Designing an antibody against a Campylobacter tetratricopeptide repeat protein

The surface this antibody covers lies mostly along the first helix of a tetratricopeptide repeat protein from Campylobacter and the short loop that follows it. The patch mixes hydrophobic side chains with polar and charged ones.

The target sequence: MQMNNLTKALIYESQGLTQDAVLLYKDILKADPNNKEALLGLKRLASAKKNYSDKLELFYSTDKNDIDKFKRWLVDI

The starting antibody, a pair of heavy and light variable domains: VH: QITLKESGPTLVKPTQTLTLTCTFSGFSGSDYRLNISWIRQPPGKALEWLALIILEGYTVNNPSLKSRLTVTKDTSKNQVVLTMTNMDPVDTATYYCARAAYKLYLAYWGQGTLVTVSS VL: DIQMTQSPSSLSTSVGDRVTITCRASQGISNELAWYQQKPGKAPKLLIYEASRLQSGVASRFSGSGSGTDFTFTISSLQPEDVATYFCQQAADLPWTFGQGTKLEIK

A model of the two together, with the target as the first chain:
């Protein structure tokens, strides 16, 4: 039985393998752009980086445009 | 320094529910670093992976046992709890909690606790 | 599930001898294999990960090689403290699966 990308991403995140986890979460979002677990994973990883307090405000917004800005910012990092 | 220690009953009767606790230190379960597996080893037999709990409580159970297993956490106590229902003598084993610090390689193990299932 | 077949099941040899244990996976697992040592009444100890990488604090007489389905664990010169059971683990997929072990004894 093959392990899915979400489980791998969560494992890698728990180990501090941040780049590997981000790539897996991004791959999940390519196939399922509204995947809540992948978005939450990227949120957790973004909050661990410096210079992103204003980006966390975008994530907590209920405004779709702010959420899209947050997603675009994660792609560029 | 990462440490893990299993605790719970050493004798359980058939049909009863087993509850085991893994108490950990050297990393925080509340800061996105939780990664604990339960693994058992029947006397003289191969290890068998039971379940994984990661991050804020995402769990994966071995499909062969999934309806019998529940894994929960109490981050305020640095504990992970395994519950296994309908115990049978074939479930007699040493039960370990373990942590994979890099990918899927189990570098940290508790000392293990032998659980005997017998009338 | 990925089946791990280990050989031999037991081995008795002399201090200073070279020991070789093999493990075969039922499907390709690249280099995603670990080797463990387990002494009676103790938890397993990780020796080798990614098929050939030595875990920190492990003696250099232990080594591993292989890729795909066939893997080899070697002790270059057996020491008295190496009496234990050794087993492999595939790290490619869940459920994690383990070899049945090789019991190593000294003549």
């Amino acid at each position: 039985m093959q392990m899915n990308n979400l489980t791998k991403a969560l494992i890698y995140e728990s180990q501090g393998l941040t780049q590997d986890a981000v790539l897996l979460y991004k791959d999940i979002l390519k196939a399922d752009p509204n995947n809540k677990e992948a978005l939450l994973g990227l949120k957790r990883l973004a909050s661990a980086k410096k210079n992103y307090s204003d980006k966390l405000e975008l994530f907590y917004s209920t405004d779709k445009n702010d959420i899209d800005k947050f997603k675009r910012w994660l792609v560029d990092i | 320094q990462i440490t893990l220690k299993e605790s719970g009953p050493t004798l359980v009767k058939p049909t009863q529910t087993l509850t085991l606790t893994c108490t950990f230190s050297g990393f925080s379960g509340s800061d996105y670093r939780l990664n604990i597996s339960w693994i058992r080893q029947p006397p003289g037999k191969a290890l068998e992976w039971l379940a994984l709990i990661i991050l804020e409580g995402y769990t994966v159970n071995n499909p062969s046992l999934k309806s019998r297993l529940t894994v929960t956490k109490d981050t305020s106590k640095n504990q992970v709890v395994l519950t296994m229902t309908n115990m049978d003598p074939v479930d007699t084993a040493t039960y370990y909690c373990a942590r994979a610090a890099y990918k899927l390689y189990l570098a940290y193990w508790g000392q293990g606790t032998l659980v005997t299932v017998s009338s | 599930d990925i089946q791990m077949t280990q050989s031999p099941s037991s081995l008795s040899t002399s201090v200073g001898d070279r020991v070789t244990i093999t493990c075969r996976a039922s499907q390709g697992i690249s280099n995603e294999l670990a080797w463990y040592q387990q002494k009676p009444g103790k938890a397993p100890k990780l020796l080798i990960y990614e098929a050939s990488r030595l875990q920190s604090g492990v003696a250099s007489r232990f080594s591993g090689s292989g890729s795909g389905t066939d893997f080899t664990f070697t002790i270059s010169s057996l020491q008295p403290e190496d009496v234990a059971t050794y087993f492999c683990q595939q790290a490619a997929d869940l459920p994690w699966t383990f070899g049945q072990g090789t019991k190593l004894e000294i003549k």

Every structure here is a computed model, and every effect on binding is judged from those models rather than measured. Antibody residues carry H: for the heavy chain or L: for the light chain, while target residues have no prefix. Numbering runs sequentially along each chain. Each variant is built on and compared with the working design, the best one so far.

Q: What happens when H:Y32D and H:L52Y are made together? H:Y32, in CDR-H1, rests against R44, and H:L52, in CDR-H2, against I11.

A: The variant is predicted to bind better and becomes the working design. H:D32 gives up R44 and only grazes E13 and S14, while H:Y52 keeps the I11 contact. Elsewhere, K8 gains packing from H:L104, a salt bridge with L:E32 and a hydrogen bond to the backbone of L:A91. That new hold on K8 may explain the gain, though neither substitution can be credited alone.

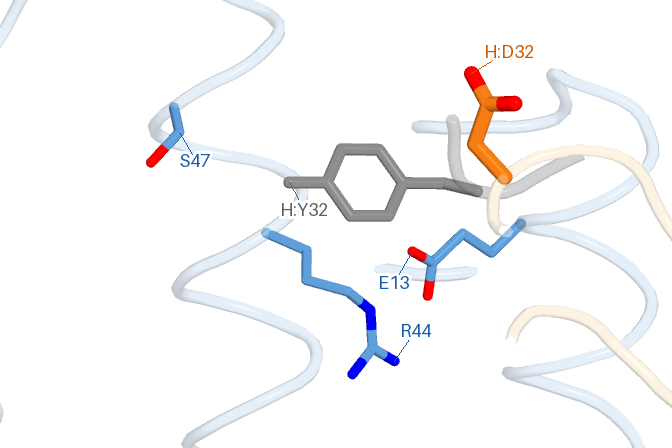
H:Y32D near E13, R44 and S47, with the old side chain in gray, the new one in orange and target residues in blue. Throughout, dashed lines are the polar contacts of just the one model drawn; a bond that most other predictions lack is treated as absent in the text.

Q: What does H:A100L do in CDR-H3, where the alanine's backbone hydrogen bonds to Q15?

A: Predicted binding is about the same, so the alanine stays. The leucine reaches I11 but loses the Q15 bond, and H:Y52 moves from I11 to T7. With other contacts also coming and going, gains and losses may simply cancel.

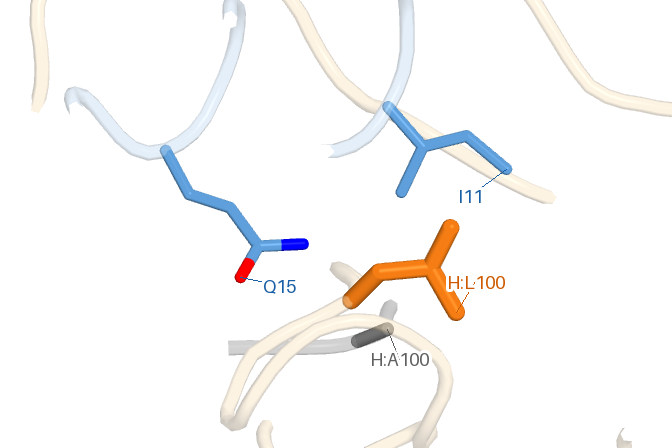
H:A100L with target residues I11 and Q15.

Q: How does L:Q55A fare? This CDR-L2 glutamine has no lasting contact with the target.

A: It is predicted to boost binding and joins the working design. The alanine makes no lasting contact either, so the contacts do not explain the gain.

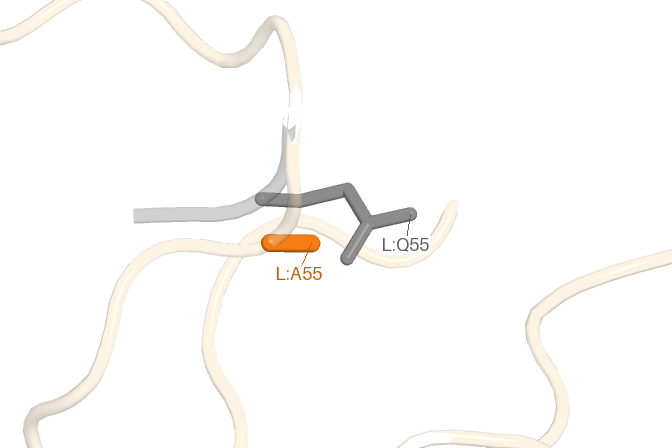
L:Q55A, with no target residue near enough to be drawn.

Q: H:Y58, in CDR-H2, lies against L6 and L10. What happens when H:Y58F removes its hydroxyl?

A: Predicted binding hardly changes, and the tyrosine is kept. Phenylalanine still covers L6 and L10 and also touches M3, which suggests that the ring does the packing with little help from the hydroxyl.

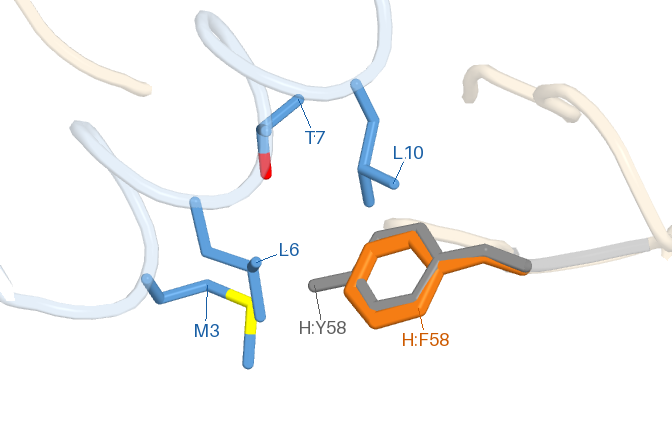
H:Y58F with target residues M3, L6, T7 and L10.

Q: What about H:L55G together with H:A100L? H:L55, in CDR-H2, covers L10, E13 and S14, and H:A100 has its backbone bond to Q15.

A: The pair is predicted to bind worse and is dropped. Glycine makes no stable contact, while H:L100 touches I11 and keeps the Q15 bond. The antibody shifts on the target, and the salt bridge from L:E32 to K8 is lost. Since H:A100L alone was neutral, removing the H:L55 side chain is the likelier cause.

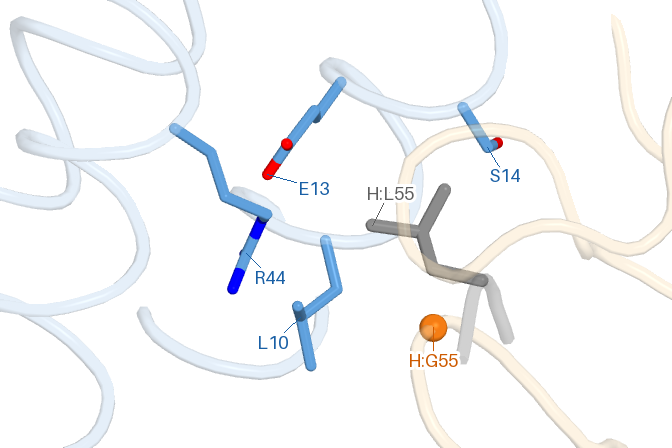
H:L55G with target residues L10, E13, S14 and R44.

Q: H:K103, in CDR-H3, lies against Y12, forms a salt bridge with D20 and hydrogen bonds to Q15 through its backbone. What does H:K103H do?

A: Predicted binding is much weaker, and the lysine stays. Histidine keeps Y12 and Q15 and touches L17, but has no bridge to D20. The light chain also loses the hydrogen bonds from L:A91 and L:A92 to K8 and from L:D93 to N4. A rigid ring may fit poorly where a flexible chain lay, unsettling the interface beyond its own site.

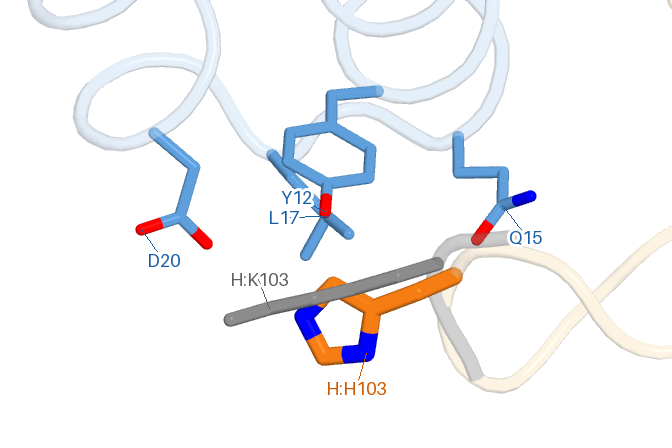
H:K103H with target residues Y12, Q15, L17 and D20.

Q: What if H:K103Y is paired with H:L104E? The lysine contacts Y12, Q15 and D20, and the neighboring leucine nestles among K8, I11 and Y12.

A: This variant is predicted to bind far worse and is set aside. Like histidine, the tyrosine touches L17 and loses D20. The glutamate forms a salt bridge with K8 and a hydrogen bond to Y12 but leaves I11, and CDR-L3 loses existing hydrogen bonds to K8 and N4. Either the ring or a charge in a partly hydrophobic site could be responsible.

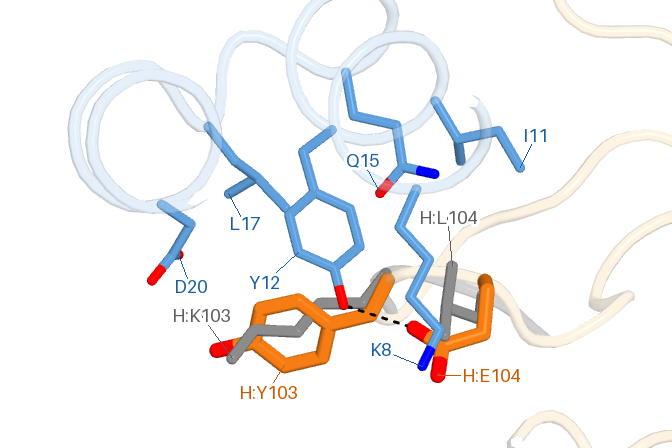
H:K103Y and H:L104E with target residues K8, I11, Y12, Q15, L17 and D20.

Q: In CDR-L3, L:L94 sits against M3 and N4, with a backbone hydrogen bond to N4. How does L:L94Q compare?

A: It is predicted to diminish binding and is not kept. The backbone bond survives, but the side chain's packing disappears, as does the hydrogen bond from H:N35 to S14. A polar amide is probably a poorer partner than leucine for the greasy M3.

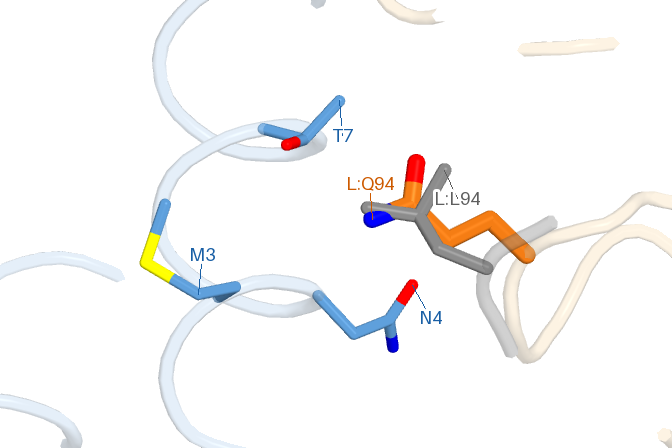
L:L94Q with target residues M3, N4 and T7.

Q: What does L:L94I do in place of that same leucine beside M3 and N4?

A: The variant is predicted to bind more weakly, so leucine remains. Isoleucine keeps the leucine's contacts and adds T7, leaving no lost contact to blame. Its branch close to the backbone may suit the loop less well.

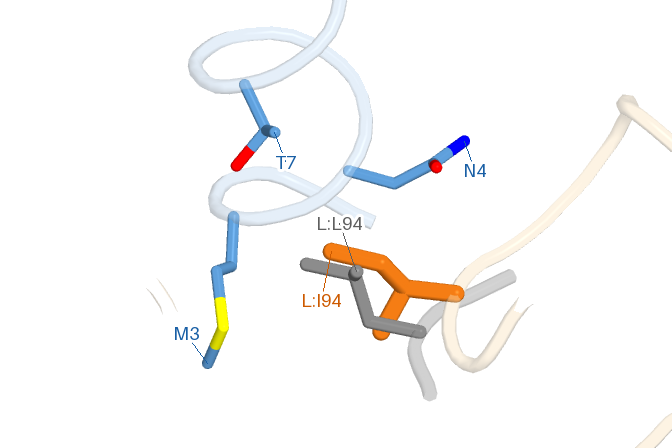
L:L94I with target residues M3, N4 and T7.

Q: What comes of combining H:Y58R and H:K103G? The tyrosine covers L6 and L10, and the lysine meets Y12, Q15 and D20.

A: Predicted binding is weaker, and neither is carried forward. Arginine keeps L6 and L10 and adds a salt bridge with E37. Glycine retains only the backbone bond to Q15. Uncovering Y12 or loosening the loop could be the cost, though the arginine's effect cannot be separated out.

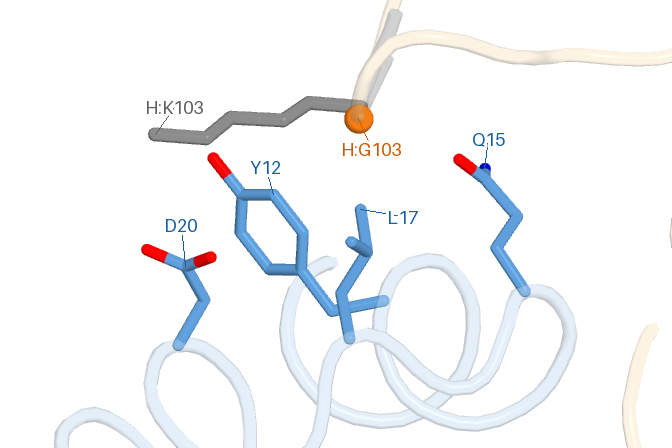
H:K103G with target residues Y12, Q15, L17 and D20.

Q: What happens with H:K103M, which puts an uncharged chain of similar length where lysine contacts Y12, Q15 and D20?

A: Predicted binding is essentially unchanged, and the working design keeps lysine. Methionine holds Y12 and the backbone bond to Q15 without any salt bridge. The D20 bridge therefore looks dispensable, and its loss alone is unlikely to explain the histidine result.

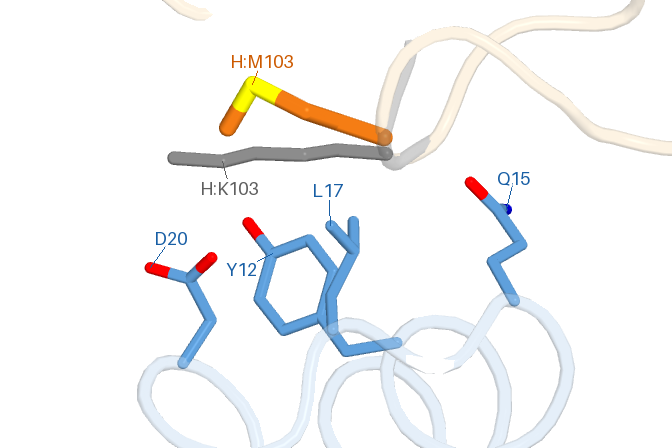
H:K103M with target residues Y12, Q15, L17 and D20.

Q: How do H:L55I and H:K103S fare together? The leucine rests on L10, E13 and S14, and the lysine engages Y12, Q15 and D20.

A: The variant is predicted to bind about as well and is not adopted. Isoleucine covers the same residues, serine still meets Y12 and Q15, and H:E56 picks up R44. Position H:103 apparently does not need a long side chain, at least in this pairing.

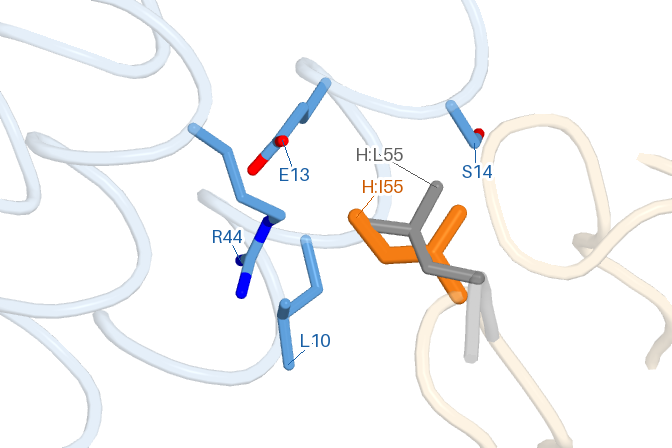
H:L55I with target residues L10, E13, S14 and R44.

Q: What about H:K103F with L:A92N? The lysine has its Y12, Q15 and D20 contacts, and the backbone of L:A92, in CDR-L3, hydrogen bonds to K8.

A: Together they are predicted to diminish binding sharply, and both are discarded. Phenylalanine keeps Y12 and Q15, loses D20 and touches L17. L:N92 makes a backbone-to-backbone bond with M3 in place of the K8 bond, and L:A91 also lets go of K8. This echoes the other rings at H:103, although the asparagine may share the blame.

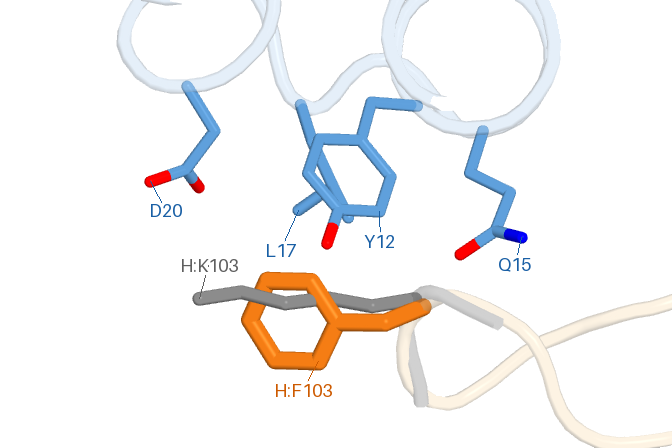
H:K103F with target residues Y12, Q15, L17 and D20.

Q: What do H:Y102S and H:K103L do side by side in CDR-H3? The tyrosine only brushes Q15, while the lysine contacts Y12, Q15 and D20.

A: The pair is predicted to bind much more weakly and is left behind. Serine still brushes Q15, and leucine keeps Y12 and Q15 but not D20. H:Y52 moves from I11 to T7, and L:A91 loses K8. The branched leucine may fit badly, or H:Y102 may help shape the loop; this variant cannot tell the two apart.

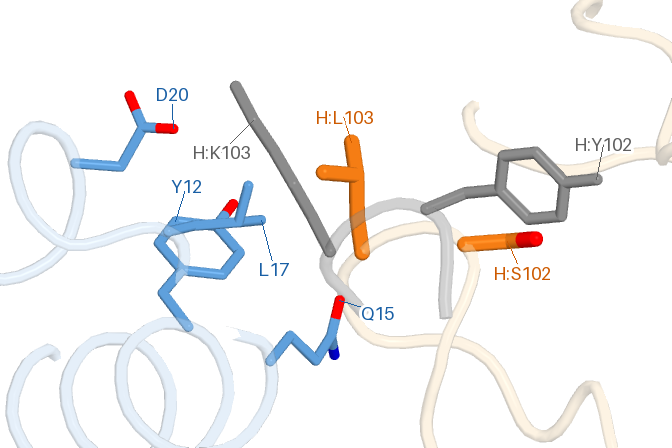
H:K103L and H:Y102S with target residues Y12, Q15, L17 and D20.

Q: H:N35, in CDR-H1, hydrogen bonds to S14. What is the effect of H:N35S?

A: The variant is predicted to bind worse, so asparagine stays. Serine makes no lasting target contact, probably because it is too short to reach S14. Contacts from H:L55 to E13, H:Y58 to L6 and L:A91 to K8 also fall away.

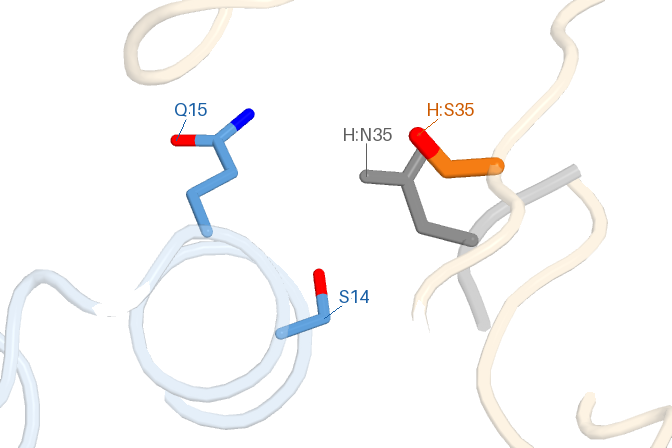
H:N35S with target residues S14 and Q15.

Q: What follows from H:I54V with H:A101T? H:I54, in CDR-H2, presses on L10 and I11, and H:A101, in CDR-H3, just skims Q15.

A: Predicted binding is far weaker, and the working design stands. Valine reaches only L10, threonine still skims Q15, and the backbone bonds from L:A91 to K8 and L:L94 to N4 are lost. Poorer coverage of I11 is a plausible cause, but the bulkier threonine could also disturb its loop.

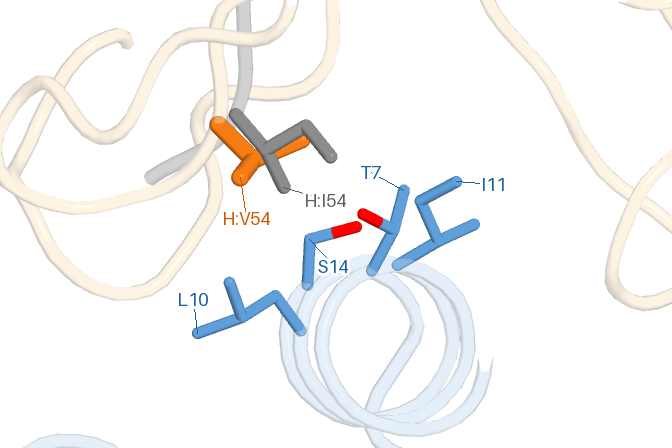
H:I54V with target residues T7, L10, I11 and S14.

The best design overall carries H:Y32D, H:L52Y and L:Q55A. It is predicted to bind far better than the starting antibody, with moderate confidence in the modelled interface.

Its sequence: VH: QITLKESGPTLVKPTQTLTLTCTFSGFSGSDDRLNISWIRQPPGKALEWLAYIILEGYTVNNPSLKSRLTVTKDTSKNQVVLTMTNMDPVDTATYYCARAAYKLYLAYWGQGTLVTVSS VL: DIQMTQSPSSLSTSVGDRVTITCRASQGISNELAWYQQKPGKAPKLLIYEASRLASGVASRFSGSGSGTDFTFTISSLQPEDVATYFCQQAADLPWTFGQGTKLEIK

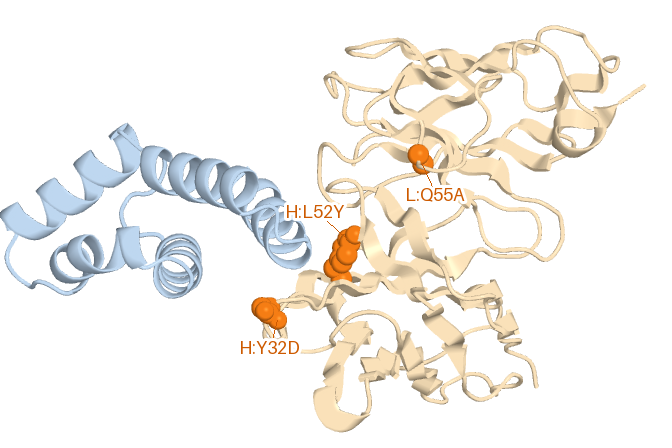
The final complex, with the target in pale blue, the antibody in pale orange and the side chains that differ from the start as orange spheres.

For this target, the predictions favor hydrophobic cover along the first helix: H:Y52, H:I54 and H:L104 around I11, leucine or isoleucine at H:55 over L10, E13 and S14, and an aromatic ring at H:58 over L6 and L10. Leucine is preferred at L:94, beside M3. The aspartate at H:32 is supported only alongside H:Y52, and the alanine at L:55 helps for no visible reason.

The favored polar contacts surround that core. K8 is held by the acidic L:E32 and the backbones of L:A91 and L:A92, with L:W96 alongside. N4 bonds to L:D93 and the L:L94 backbone, S14 to an asparagine at H:35, and Q15 to the CDR-H3 backbone. At H:103, an unbranched side chain that touches Y12 appears to matter more than charge.

The predictions argue against rings at H:103, glutamine or isoleucine at L:94, and serine at H:35. With less certainty, since these came in pairs, they also disfavor glycine at H:55, glycine or leucine at H:103, valine at H:54 and glutamate at H:104. Every large drop in predicted binding comes with a lost backbone hydrogen bond from CDR-L3 to K8, so the models favor designs that leave that grip intact.